# Nanobody mutations against a DUF2620 domain-containing protein from Bacillota

Target sequence: MIRIVIGGQMGKDDIKKTLVKLIGDKEVDIFIKNDLDAAMAIKNGEADYYIGACETGAGGALAMATALLGSTHTVTVASPSKVLSEEEIAEEINGKGKVAFGFTINTKDTVLPILVKYLVK

Starting nanobody, numbered sequentially rather than by an antibody scheme: EVQLLESGGGEVQPGGSLRLSCAASGFTFSSYIMHWYRQAPGKQREWVSTIFPGGRTRRAESVKGRFTISRDNAKNTLYLQMSSLRAEDTAVYYCARDDDDNPSILVWGQGTLVTVKP

Here is the predicted structure of the unmutated complex.
Amino acid sequence: MIRIVIGGQMGKDDIKKTLVKLIGDKEVDIFIKNDLDAAMAIKNGEADYYIGACETGAGGALAMATALLGSTHTVTVASPSKVLSEEEIAEEINGKGKVAFGFTINTKDTVLPILVKYLVK
Amino acid sequence: EVQLLESGGGEVQPGGSLRLSCAASGFTFSSYIMHWYRQAPGKQREWVSTIFPGGRTRRAESVKGRFTISRDNAKNTLYLQMSSLRAEDTAVYYCARDDDDNPSILVWGQGTLVTVKP
Repeated sequence: MIRIVIGGQMGKDDIKKTLVKLIGDKEVDIFIKNDLDAAMAIKNGEADYYIGACETGAGGALAMATALLGSTHTVTVASPSKVLSEEEIAEEINGKGKVAFGFTINTKDTVLPILVKYLVK
Repeated sequence: EVQLLESGGGEVQPGGSLRLSCAASGFTFSSYIMHWYRQAPGKQREWVSTIFPGGRTRRAESVKGRFTISRDNAKNTLYLQMSSLRAEDTAVYYCARDDDDNPSILVWGQGTLVTVKP
């Protein structure tokens, strides 16, 4: 069973609702935690993936995840300066092993379908 | 002192198998996320596989179904079981651990060479 923790600054209930709709009947556990506890869940192996959003893209979606996990495990997939293509997101997941994903909340409906496609197989 | 010592590399024919080991000392092995990376001649070091505390694993798509990371916490040893080896798997393989002070960098072993001969 895949376990997704939702952290970040905002939109957590909306992200959860969107993920539930995209994932459908697949066996996935989705839970919300504060930013620190969400990052710790990844570090301790209690969750498989971290998803979080912020308003402005100044790093708030991944603040605690970056502090605890570093660039080894985290990637911003959409910010005001760049939205990664599907191919770039796939490479971060499948080629670089990233497990923590941040984005600006206004990109939620663009990035979440892509994340689900590559994280929930 | 943190030490990561890889072994088990060597020459192998295409389709062959090898098991790499990484003996760890100087830290509480069971508490750390552990990784295998590799570096082919003239290329950048690339991620191969990761194992988390509690045993969950991730692997690069290029090795999925062929390579299996595991750990034996009683022996403080990380493993990489490699099968169905291909010429493109030729590389120096590195055991790695997250750094305590800066989680954006890794603590590396010395590496072990795997050569898959055509």

All structures and binding outcomes here are computed predictions, with no measurements behind them.

## Arginine 56 to tyrosine

The starting nanobody is the current lead. Its Arg56, in CDR2, forms a salt bridge with target Asp48 and lies against the like-charged target Arg3. With tyrosine, predicted binding is greatly reduced. The variant cannot be placed reliably on the target, so its contacts are unknown, but losing the salt bridge probably outweighs any relief from repulsion.

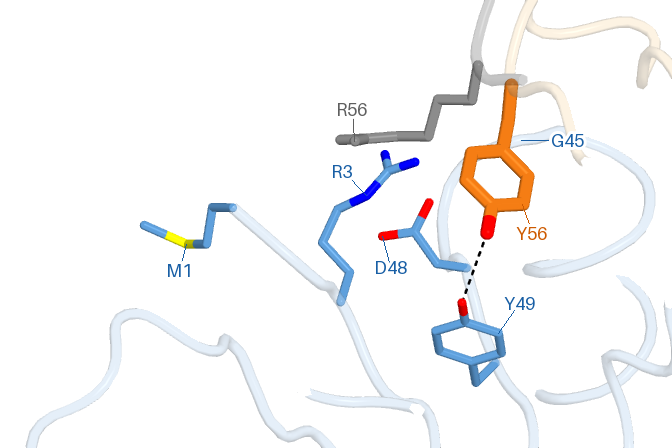
Arginine 56 (gray) to tyrosine (orange), with target residues including Arg3 and Asp48 in blue. Each close-up shows one of several predicted models, with close polar atoms joined by dashes; some don't hold up in repeat predictions, and the text doesn't count them.

## Phenylalanine 52 to isoleucine

Phe52, also in CDR2, only grazes target Ile42 and Gly45. Isoleucine is predicted to be very harmful, leaving no dependable binding geometry. Such light contacts do not explain so large a loss.

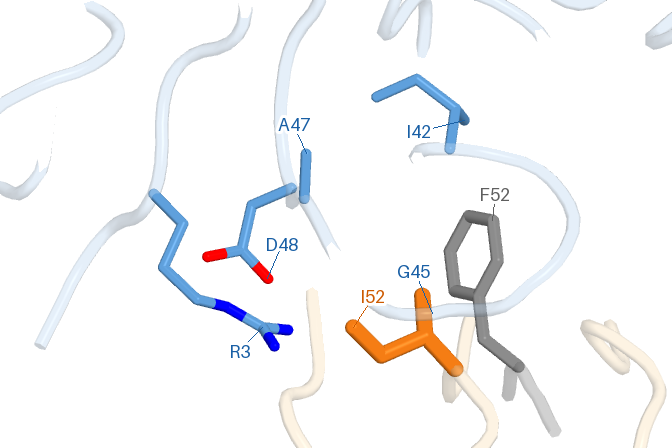
Phenylalanine 52 to isoleucine, near target Ile42 and Gly45.

## Phenylalanine 52 to arginine

This variant replaces the same ring, beside target Ile42 and Gly45, with a flexible, charged side chain. The modelled interaction gets much weaker, and its arrangement is uncertain. Since a hydrophobic and a charged replacement both fare badly, the ring may help shape CDR2.

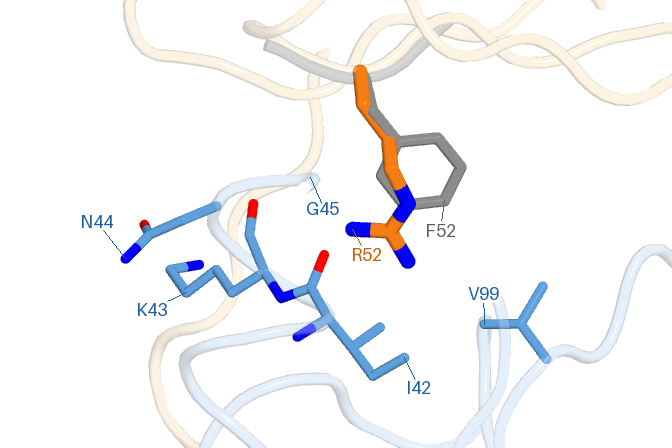
Phenylalanine 52 to arginine, overlaid on the current lead's pose, with target Ile42, Lys43 and Gly45.

## Isoleucine 33 to tyrosine

In CDR1, Ile33 rests against target His73. The predicted effect of tyrosine is strongly negative. No trustworthy complex emerges; perhaps the phenol's shape or its hydroxyl fits this spot poorly.

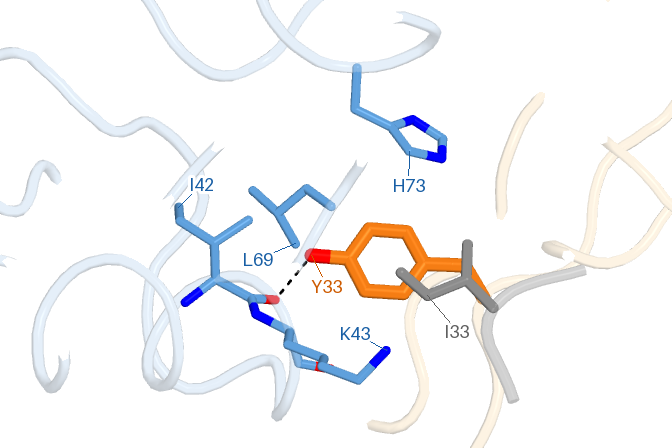
Isoleucine 33 to tyrosine, with target Ile42, Lys43, Leu69 and His73.

## Serine 104 to glutamine

Ser104 in CDR3 hydrogen-bonds to the backbone of target Ser71. Glutamine sharply reduces predicted binding and leaves the nanobody's placement unresolved. Although polar, it probably reaches too far to reproduce serine's short-range bond.

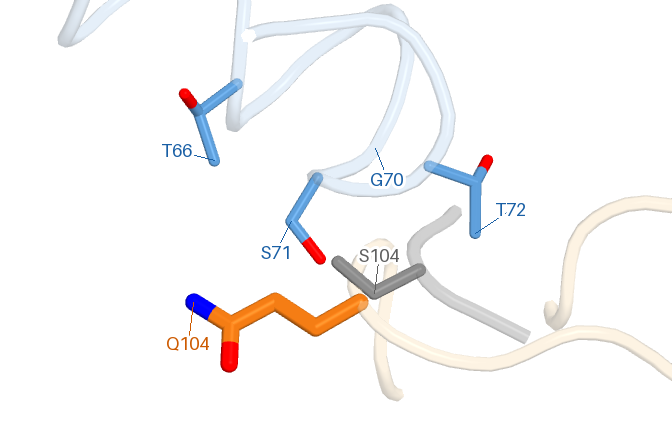
Serine 104 to glutamine, beside target Gly70, Ser71 and Thr72.

## Isoleucine 33 to leucine

Leucine keeps the size of the binder's Ile33, which touches target His73, but moves its branch point. The modelled interaction becomes far weaker, with no clear docking geometry. A small contact may depend on exact shape, and leucine brings no extra surface to compensate.

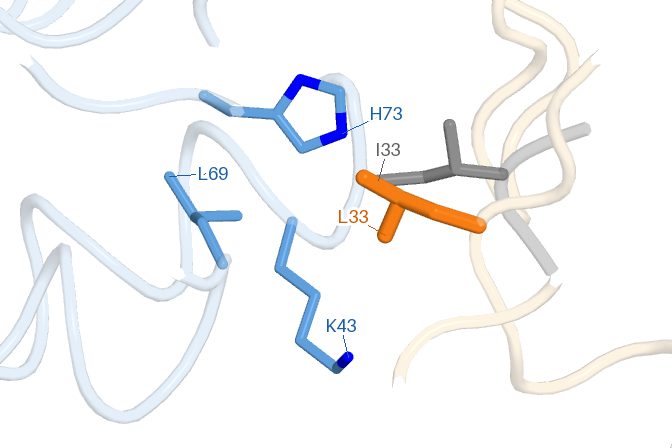
Isoleucine 33 to leucine, with target Lys43, Leu69 and His73.

## Proline 103 to threonine

Pro103 in CDR3 nestles against target Leu68, Leu69 and Gly70, where a helix ends. Threonine is predicted to be very harmful. Its contacts cannot be assigned, but proline likely supplies both a nonpolar surface and a stiff backbone.

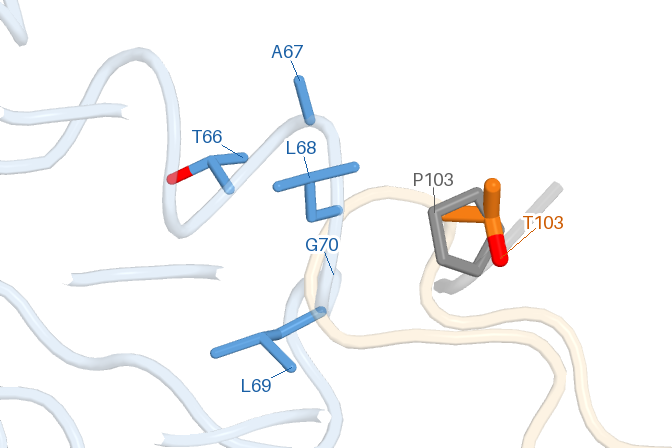
Proline 103 to threonine, superimposed on the current lead's pose, with target Leu68, Leu69 and Gly70.

## Serine 104 to proline

Here a rigid ring replaces the binder serine that bonds to the backbone of target Ser71. Predicted binding is much reduced, and no reliable complex results. Proline lacks the hydroxyl and may also bend CDR3 out of position.

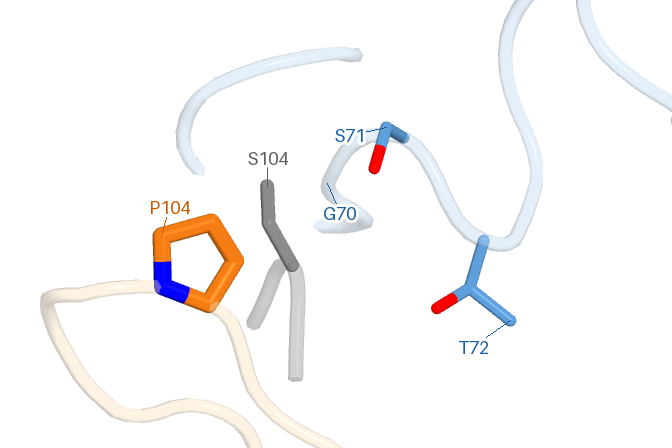
Serine 104 to proline, laid onto the current lead's pose, with target Gly70, Ser71 and Thr72.

## Aspartate 98 to threonine

Asp98 in CDR3 makes a hydrogen bond to target His73. Threonine has a large negative predicted effect, leaving the binding mode undefined. Its shorter, neutral side chain is probably a poor substitute for a carboxylate facing histidine.

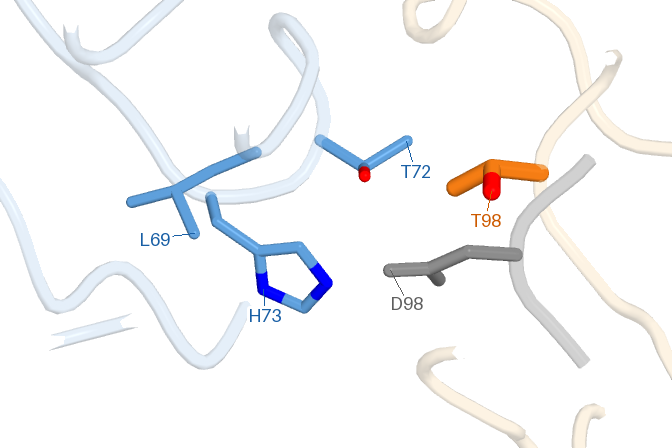
Aspartate 98 to threonine, near target Leu69, Thr72 and His73.

## Isoleucine 33 to tryptophan

The current lead is still the starting sequence, with Ile33 against target His73. With tryptophan, predicted binding is greatly improved, and this variant becomes the current lead.

Trp33 keeps the His73 contact, reaches target Ile42, Leu69 and Val99, and hydrogen-bonds to the backbone of target Lys43. The binder's Arg58 also gains contact with target Gly97 and hydrogen bonds to the backbones of Gly97 and Lys98. The indole seems to span a hydrophobic patch while placing its NH beside a backbone carbonyl. Leucine has neither that reach nor a side-chain donor, and tyrosine holds its donor elsewhere on a smaller ring.

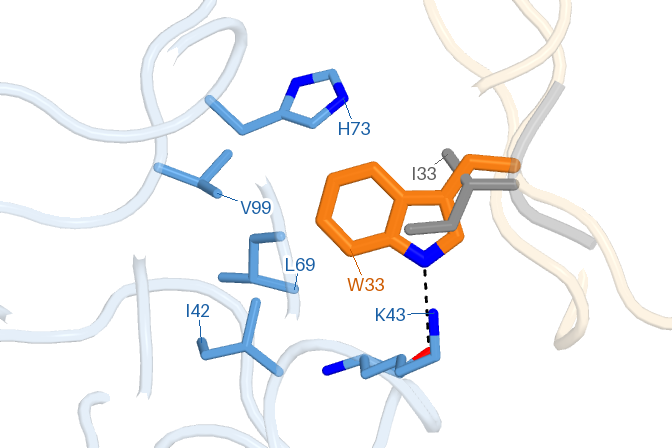
Isoleucine 33 to tryptophan, among target Ile42, Lys43, Leu69, His73 and Val99.

## Arginine 56 to tyrosine, alongside Trp33

In the current lead, Arg56 still pairs with target Asp48, close to target Arg3. Tyrosine again makes the modelled interaction much weaker and its geometry uncertain. Apparently the contacts of Trp33 cannot make up for the missing salt bridge.

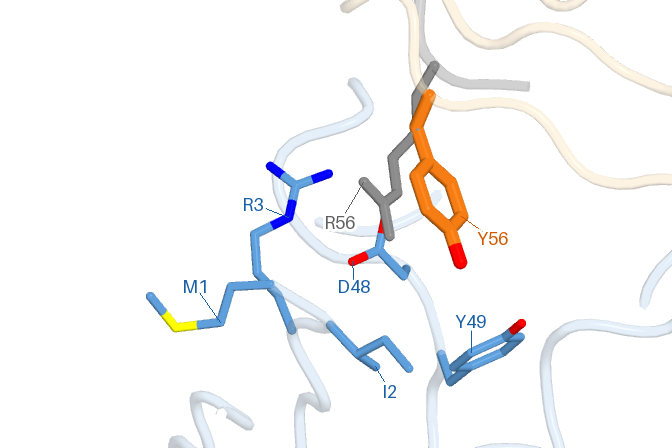
Arginine 56 to tyrosine, with target Arg3, Asp48 and Tyr49.

## Proline 103 to aspartate

This mutation puts a negative charge where the binder's Pro103 meets target Leu68, Leu69 and Gly70. The predicted effect is strongly negative, with no settled placement. As with threonine, losing the ring is a plausible cause, and burying a carboxylate against leucines would add to the cost.

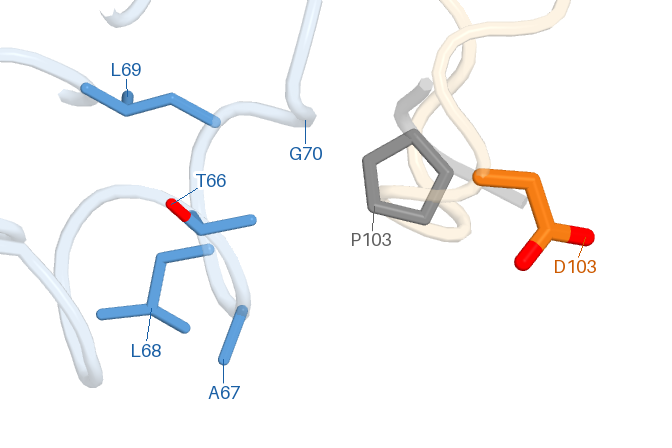
Proline 103 to aspartate, beside target Leu68, Leu69 and Gly70.

## Arginine 56 to isoleucine

A branched hydrocarbon replaces the binder arginine that pairs with target Asp48. Predicted binding is heavily reduced, and the new contacts cannot be trusted. Together with the tyrosine variants, this suggests that position 56 needs a positive charge with enough reach.

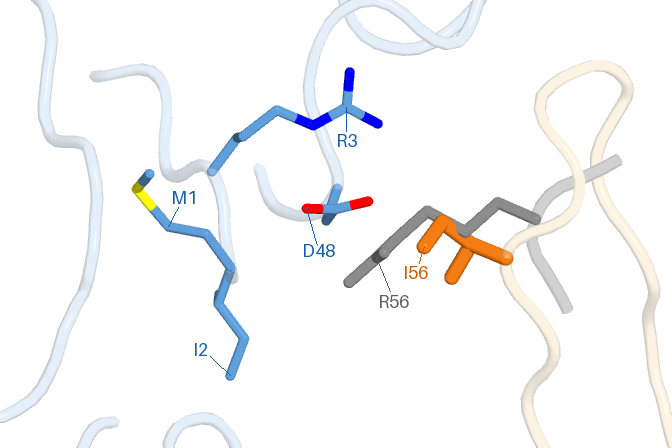
Arginine 56 to isoleucine, near target Arg3 and Asp48.

## Leucine 106 to histidine

Leu106 in CDR3 just brushes target Thr72. Histidine is predicted to be very harmful, giving no convincing complex. The marginal contact does not account for this, though a rigid polar ring might disturb the loop's own packing.

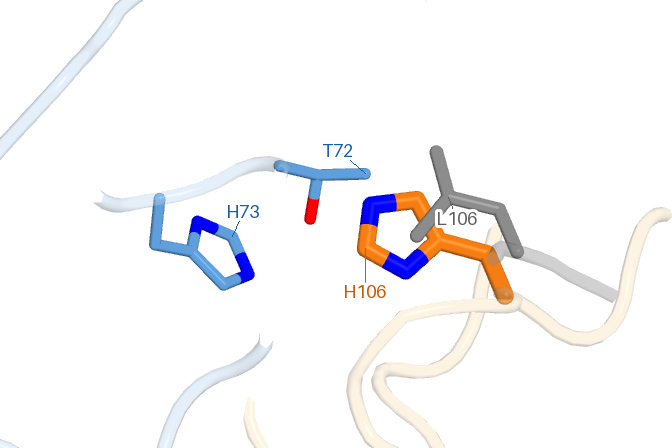
Leucine 106 to histidine, with target Thr72 and His73.

## Leucine 106 to methionine

The same leucine, at the edge of target Thr72, now gives way to a longer, unbranched side chain. Predicted binding is improved, so Met106 joins Trp33 in the current lead. Methionine makes fuller contact with Thr72, probably because it can flex toward the target while staying nonpolar, unlike histidine.

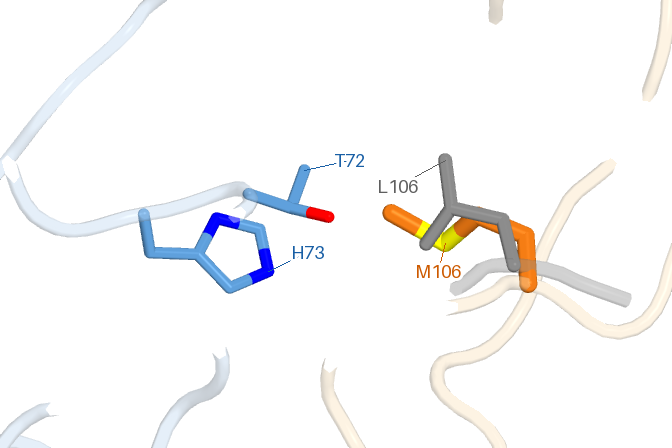
Leucine 106 to methionine, with target Thr72 and His73.

## Arginine 58 to asparagine

In the current lead, Arg58 of CDR2 lies against target Tyr49, Gly97 and Val99 and hydrogen-bonds to the backbones of target Ile93, Gly97 and Lys98. With asparagine, the modelled interaction gets stronger, and the mutation is kept.

Asn58 only skims Tyr49 and Gly97, so the contacts do not explain the gain. One possibility is that immobilizing arginine and stripping away its water costs more than its hydrogen bonds repay.

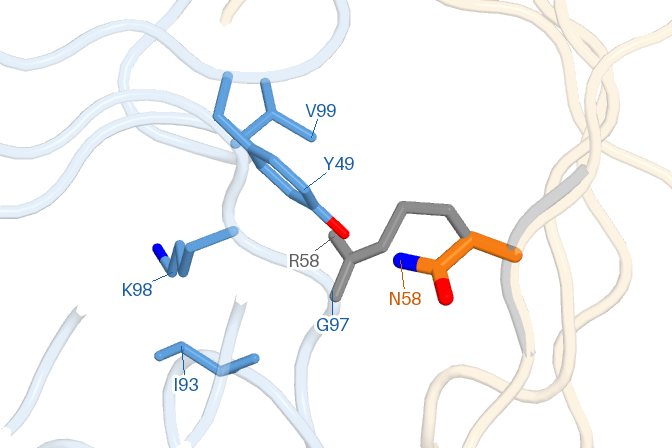
Arginine 58 to asparagine, with target Tyr49, Ile93, Gly97, Lys98 and Val99.

## The resulting design and what the target favors

The best design overall combines isoleucine 33 to tryptophan, leucine 106 to methionine and arginine 58 to asparagine. Its predicted binding is greatly improved over the start, and its interface is modelled with confidence.

Final sequence: EVQLLESGGGEVQPGGSLRLSCAASGFTFSSYWMHWYRQAPGKQREWVSTIFPGGRTNRAESVKGRFTISRDNAKNTLYLQMSSLRAEDTAVYYCARDDDDNPSIMVWGQGTLVTVKP

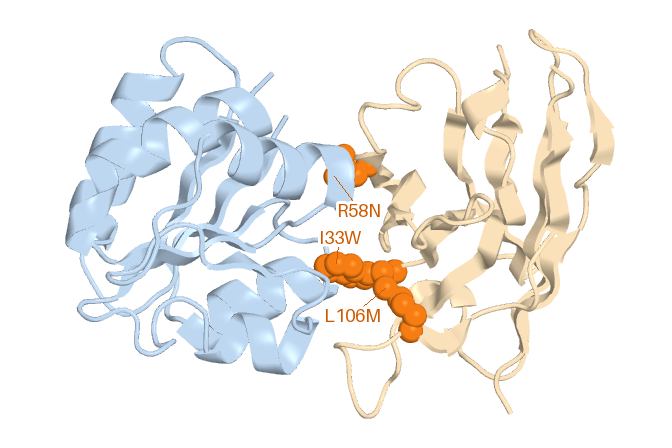
The final complex, with the target pale blue, the binder pale orange and the mutated side chains as orange spheres.

Above all, the predictions favor tryptophan at binder position 33, covering target Ile42, Leu69, His73 and Val99 and bonding to the Lys43 backbone. Around it, they favor arginine at 56 for target Asp48, aspartate at 98 for His73, proline at 103 against the helix end, and a small hydroxyl at 104 for Ser71. Flexible, nonpolar methionine suits 106, and asparagine is preferred over arginine at 58.

The binder's framework also takes part, with Trp47 against target Gly95 through Gly97 and Glu61 bonded backbone to backbone with target Asn94, though no variant tests either.

The predictions argue against leucine or tyrosine at 33, uncharged replacements at 56 or 98, giving up Pro103 or Ser104, and histidine at 106. They also favor keeping Phe52, since a residue that hardly meets the target is not necessarily free to change.